The target was a DUF695 domain-containing protein.

Target sequence: MTEDNIQLELPEPVFSLLNTSRGGLPAVVVVNGALLNFPHLEIFPWRLSIKVSYSVFAENEMPTVGEQEILNSISDKIEAAVLGSLTEFGSINTLFVARSTWAGTRELIFHVHDPDRADSTLQTLLGNEDWRRDWAYEMQHDPEWNDASAFLYLFSNAIGDGN

Starting nanobody, numbered sequentially along the chain: QVQLVESGGGLVQAGGTLKLSCAASGSVSNILLMAWYRQAPGKQRELVASISYNGATYYADSVKGRFTISKDNAENTLYLRMNSLKPEDTAVYYCKAFRGSGRILTYYWGQGTQVTVSS

All structures and binding effects here are computed predictions, not measurements, and may be mistaken.

## Trial 1: L33S/T57L

L33S/T57L was predicted to diminish binding relative to the starting design. In CDR1, Leu33 had rested against target Glu42, whereas the shorter serine only grazed target Ile43 and His113. Binder Leu32, Leu105 and Thr106 also lost packing. Position 57 in CDR2 hardly reached target His141 with either side chain, making L33S the likelier cause.

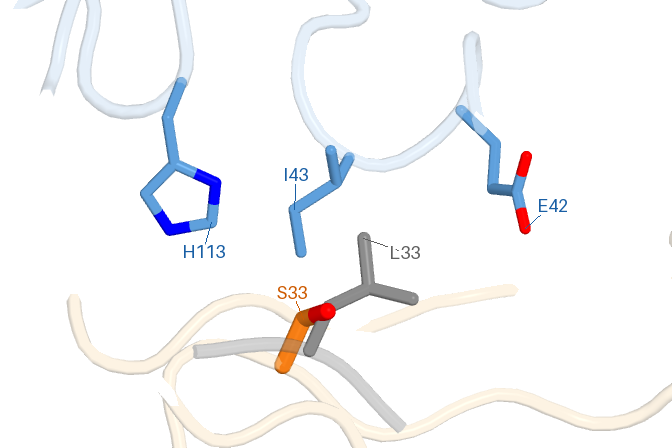
L33S beside target Glu42, Ile43 and His113, with the old side chain in gray, the new one in orange and target residues in blue. The close-ups each come from a single predicted structure, whose polar contacts are dashed; some don't hold up in repeat predictions, and the text doesn't count them.

## Trial 2: Y58T/F98Y

Y58T/F98Y was predicted to be beneficial and became the incumbent. In CDR3, Tyr98 kept the phenylalanine's packing against target His40, Glu42 and Ile43, and added hydrogen bonds to the first two. In CDR2, Thr58 lay against target His141 and Pro143, as the tyrosine had. A hydroxyl at 98 plausibly suited its polar neighbours, although neither substitution was tested alone.

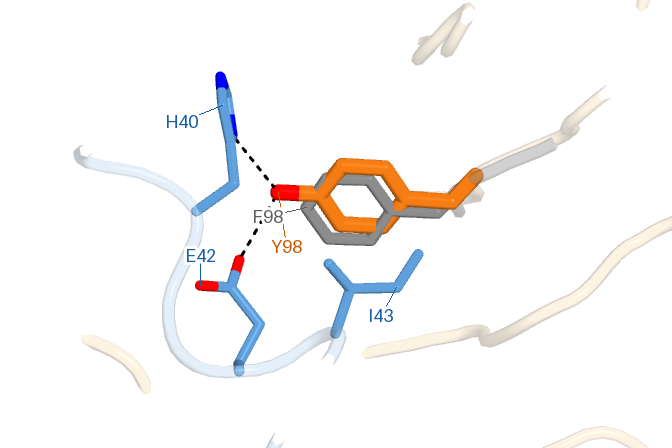
F98Y with target His40, Glu42 and Ile43.

## Trial 3: L105Y/Y107H

The CDR3 pair L105Y/Y107H was predicted to destabilize the complex severely. Both positions kept their backbone hydrogen bonds to the target's N-terminal strand, and Tyr105 even gained contact with target Ile43 and a bond to the backbone of target Ile92. His107, however, lost the tyrosine's packing against target Leu8 and His40. The smaller, more polar ring may have covered that patch poorly, though a cost from the bulk at 105 could not be excluded.

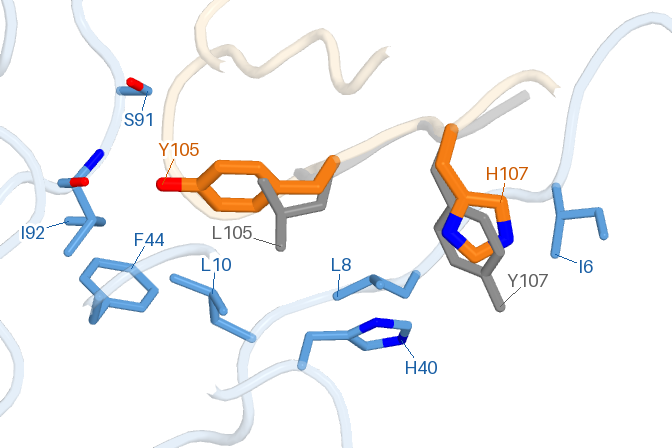
L105Y/Y107H among target Ile6, Leu8, Leu10, His40 and Ile92.

## Trial 4: I31R/L33F/R103H

I31R/L33F/R103H was predicted to be highly deleterious, and the binder could not be placed reliably. In the incumbent, Arg103 of CDR3 formed a salt bridge with target Glu12 and hydrogen bonds to the backbone of target Leu10 and Pro11. Histidine, shorter and mostly uncharged, would struggle to replace it. The CDR1 substitutions may also have contributed, since Leu33 had contacted target Ile43 and Ile31 had brushed target Phe89.

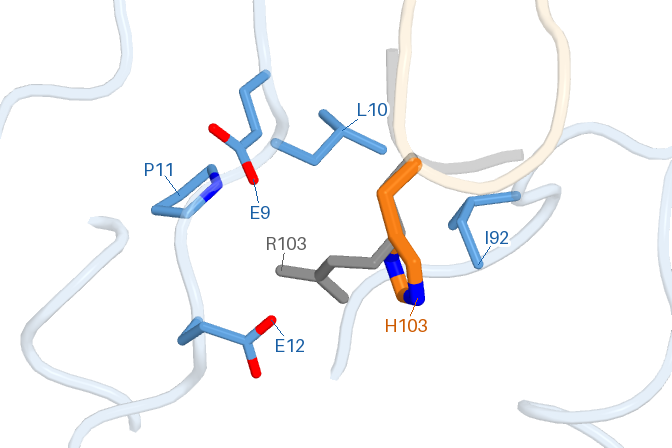
R103H near target Leu10, Pro11, Glu12 and Ile92.

## Trial 5: S29R/I31M/G102V

The prediction for S29R/I31M/G102V was diminished binding. In CDR1, position 29 stayed at the fringe of target Phe89, while Met31 found no lasting partner. In CDR3, Val102 preserved the glycine's backbone hydrogen bonds with target Gly90 and Ile92, but binder Leu105 and Tyr107 both lost their packing against target Leu8. A branched residue in place of flexible glycine may have shifted the loop.

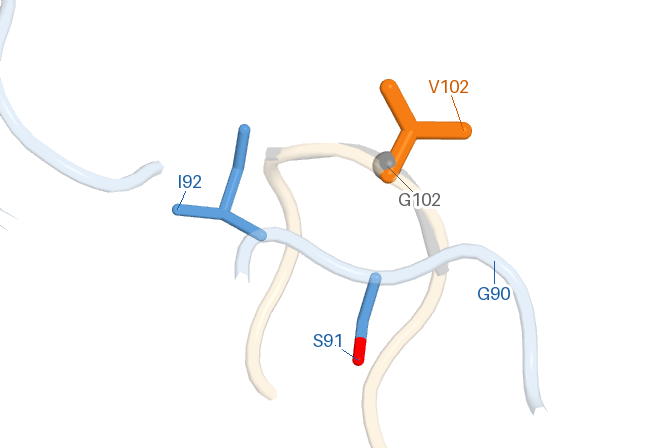
G102V alongside target Gly90, Ser91 and Ile92.

## Trial 6: G100D/S101E/Y107N

G100D/S101E/Y107N, all in CDR3, was predicted to be very harmful and gave no trustworthy model of the complex. Asparagine probably could not cover target Ile6, Leu8 and His40 as the Tyr107 ring had. Binder Gly100 and Ser101 had only skimmed the target loop from Phe89 to Ser91, but new negative charges may have been unwelcome on this acidic target.

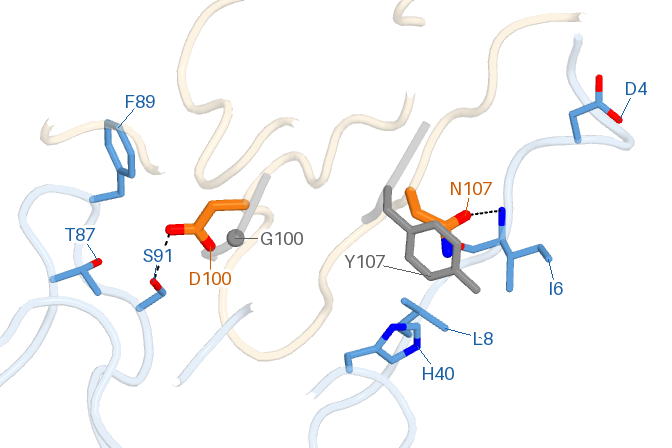
Y107N and G100D with target Ile6, Leu8, His40, Phe89 and Ser91.

## Trial 7: Y98I/I104Q

Y98I/I104Q was predicted to destabilize the complex. Binder Ile98 retained only the contact with target Ile43, giving up target His40 and Glu42. Further along CDR3, Gln104 lost the isoleucine's packing across target Gln7 and Glu9, and Tyr107 shifted its contacts. Isoleucine favors an extended backbone, so its removal at 104 may have loosened the pairing with the target strand, but the two substitutions could not be separated.

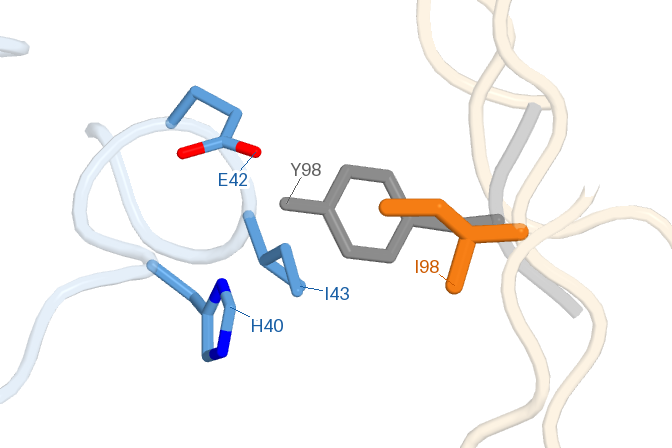
Y98I facing target His40, Glu42 and Ile43.

## Trial 8: L32I/S52N/A56Y

L32I/S52N/A56Y was predicted to boost binding and was carried forward as the incumbent. In CDR2, Ala56 had made no persistent contact, whereas Tyr56 lay against target Trp46, Pro115 and Asp116 and hydrogen-bonded to the aspartate. Binder Asn52 and Ile32 each gained a hydrogen bond with target His113, although Ile32 shed the leucine's packing against target Ile43, Thr87 and Phe89. The wider CDR2 footprint may have outweighed that loss in CDR1.

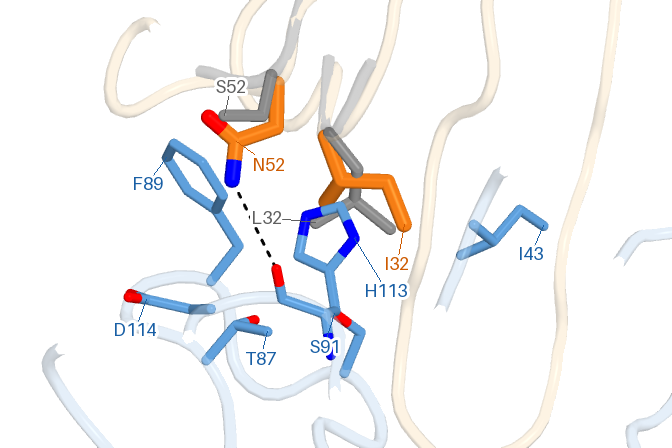
L32I and S52N around target Ile43, Thr87, Phe89 and His113.

## Trial 9: T57S/Y98K/R103V

A large loss of binding was predicted for T57S/Y98K/R103V, with no dependable bound arrangement. Valine at 103 could supply neither the arginine's charge for target Glu12 nor its side-chain hydrogen bonds. Lysine at 98 removed the ring that had met target His40, Glu42 and Ile43. Either seemed a likelier cause than the conservative substitution at 57, on the edge of the interface.

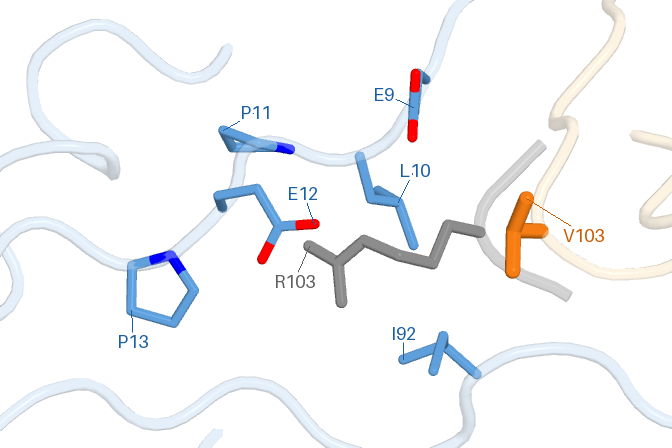
R103V, with the variant superimposed on the earlier design's pose, near target Leu10, Pro11, Glu12 and Ile92.

## Trial 10: I32T/R103W

I32T/R103W was predicted to be strongly deleterious. Binder Trp103 kept the backbone pairing with target Leu10 and leaned on target Leu10 and Ile92. It lost the salt bridge to target Glu12 and the additional bonds to the backbone of target Leu10 and Pro11, suggesting that bulk could not replace the arginine's polar tip. In CDR1, Thr32 kept its backbone bond to target His113 but moved its packing to target Phe89, which may also have mattered.

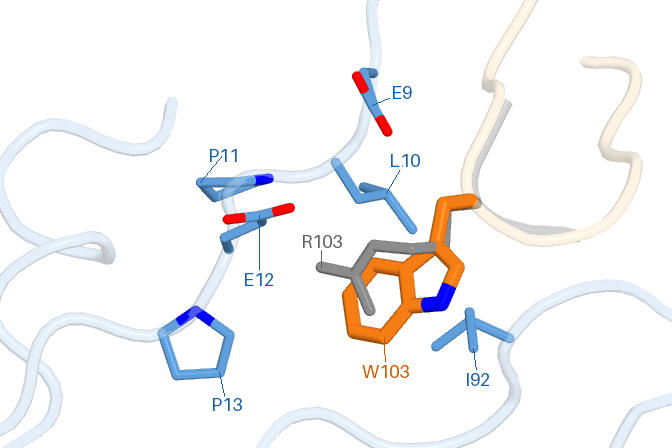
R103W beside target Leu10, Pro11, Glu12 and Ile92.

## Trial 11: S29Q/Y56M/Y108N

S29Q/Y56M/Y108N was predicted to be neutral, so the incumbent stayed. Binder Met56 held on to target Pro115 but lost target Trp46 and Asp116. Binder Gln29 remained peripheral, and Asn108 met target Asn5 as the tyrosine had. New contacts to that same target residue from binder Gln1, Val2 and Arg99 may have offset the losses, or methionine may simply have been an adequate substitute at 56.

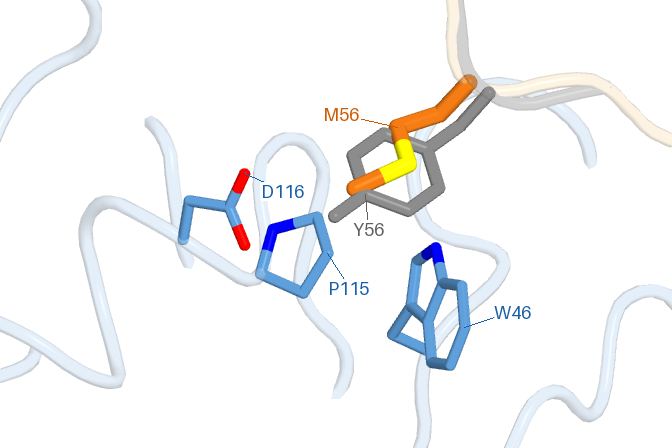
Y56M with target Trp46, Pro115 and Asp116.

## Trial 12: L33T/N54L/L105I

L33T/N54L/L105I was predicted to diminish binding sharply. Binder Thr33 scarcely reached target Glu42, Ile43 and His113, all of which the leucine had contacted. In CDR2, Leu54 replaced a hydrogen bond to target Asp114 with a nonpolar contact, a poor match for a carboxylate, and neighbouring Tyr53 lost its packing there. In CDR3, Ile105 stayed on the target strand but no longer reached target Ile43. These losses may have added up.

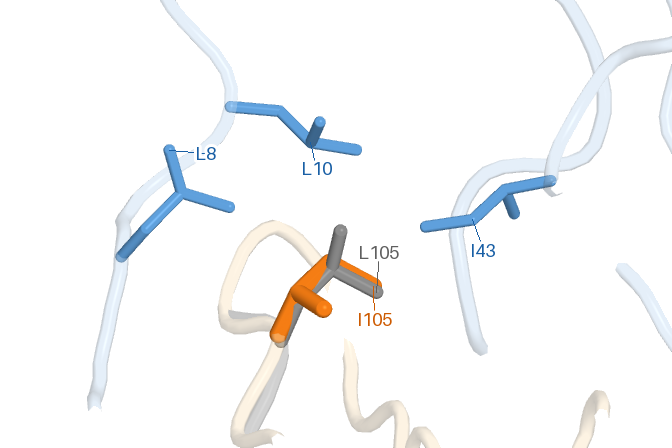
L105I among target Leu8, Leu10 and Ile43.

## Trial 13: N30G/N54R/Y98T

N30G/N54R/Y98T was predicted to stabilize the complex and became the incumbent. Binder Arg54 formed salt bridges with target Glu88 and Asp114, despite lying near the like charge of target Arg117. Binder Gly30 largely let go of target Phe89. Binder Thr98 kept only target Ile43, while Tyr107 picked up a hydrogen bond to target His40. Charge pairing was the most plausible source of the gain, and the Tyr98 hydrogen bonds appeared dispensable in this setting.

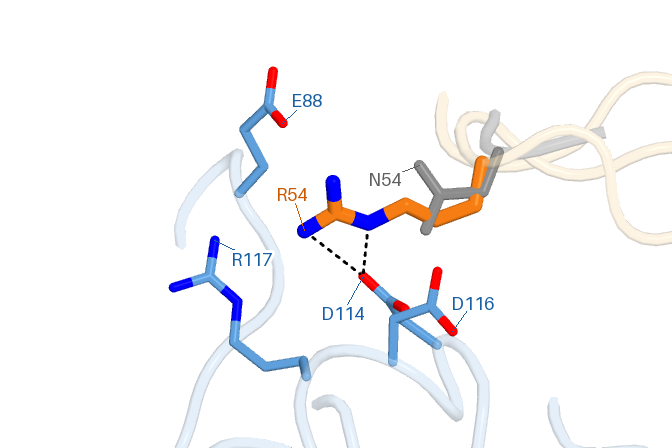
N54R near target Glu88, Asp114, Asp116 and Arg117.

## Trial 14: Y56V/Y108H

Y56V/Y108H was predicted to be severely harmful. Binder Val56 reached target Trp46 but lost target Pro115 and Asp116. Nearby in CDR2, Asn52 lost its bond to target His113 and Arg54 its salt bridge to target Glu88. Binder His108 still contacted target Asn5. Since methionine at 56 had retained target Pro115 in a neutral trial, valine may have been too short or too branched to keep CDR2 seated.

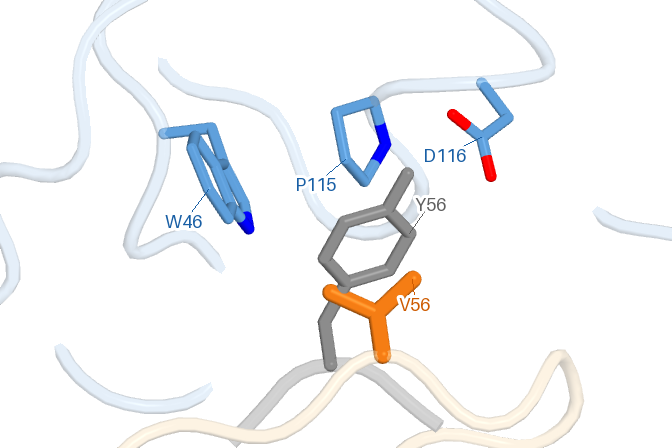
Y56V beside target Trp46, Pro115 and Asp116.

## Trial 15: L105V/T106S

L105V/T106S was predicted to be harmless but offered no gain, leaving the incumbent in place. Binder Val105 preserved the backbone bond to target Leu8 and the packing against target Leu8, Leu10 and Ile43. Binder Ser106 traded contact with target Asn5 for a hydrogen bond to target Gln7. This tolerance of valine hinted that branching at 105 had not been the main problem in trial 12.

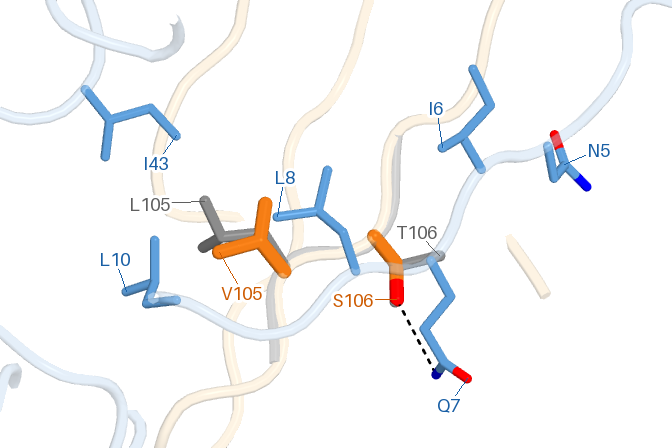
L105V/T106S with target Asn5, Gln7, Leu8, Leu10 and Ile43.

## The resulting design

The best design came from trial 13 and carried N30G/L32I/S52N/N54R/A56Y/Y58T/F98T relative to the start. It was predicted to bind far better than the starting nanobody, with a confidently modelled interface.

Final sequence: QVQLVESGGGLVQAGGTLKLSCAASGSVSGIILMAWYRQAPGKQRELVASINYRGYTTYADSVKGRFTISKDNAENTLYLRMNSLKPEDTAVYYCKATRGSGRILTYYWGQGTQVTVSS

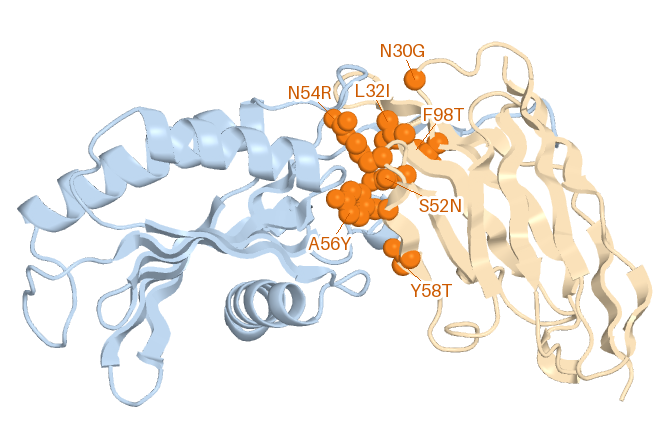
The whole final complex, with the target in pale blue, the binder in pale orange and side chains that differ from the start as orange spheres.

## What the predictions favored

Substitutions always came in groups, so preferences at single positions remain inferences. The predictions favored a CDR3 whose backbone paired with target Ile6, Leu8 and Leu10. Along it, they favored arginine at 103 for target Glu12, isoleucine at 104, leucine or valine at 105 for the hydrophobic patch, and tyrosine at 107 against target Leu8 and His40. Binder position 98 accepted tyrosine or threonine, while binder Tyr37 and Lys96 supplied polar partners for target Glu42.

On the other side of the interface, the models favored leucine at binder position 33 and a CDR2 built around the target stretch from His113 to Asp116. That meant hydrogen bonds from Asn52 and Tyr53, arginine at 54 for target Glu88 and Asp114, and a residue at 56 long enough to reach target Pro115, such as tyrosine or methionine.

The predictions disfavored designs that replaced binder Arg103, Tyr107 or Leu33, put leucine at 54 or valine at 56 or 102, or added acidic residues at 100 and 101.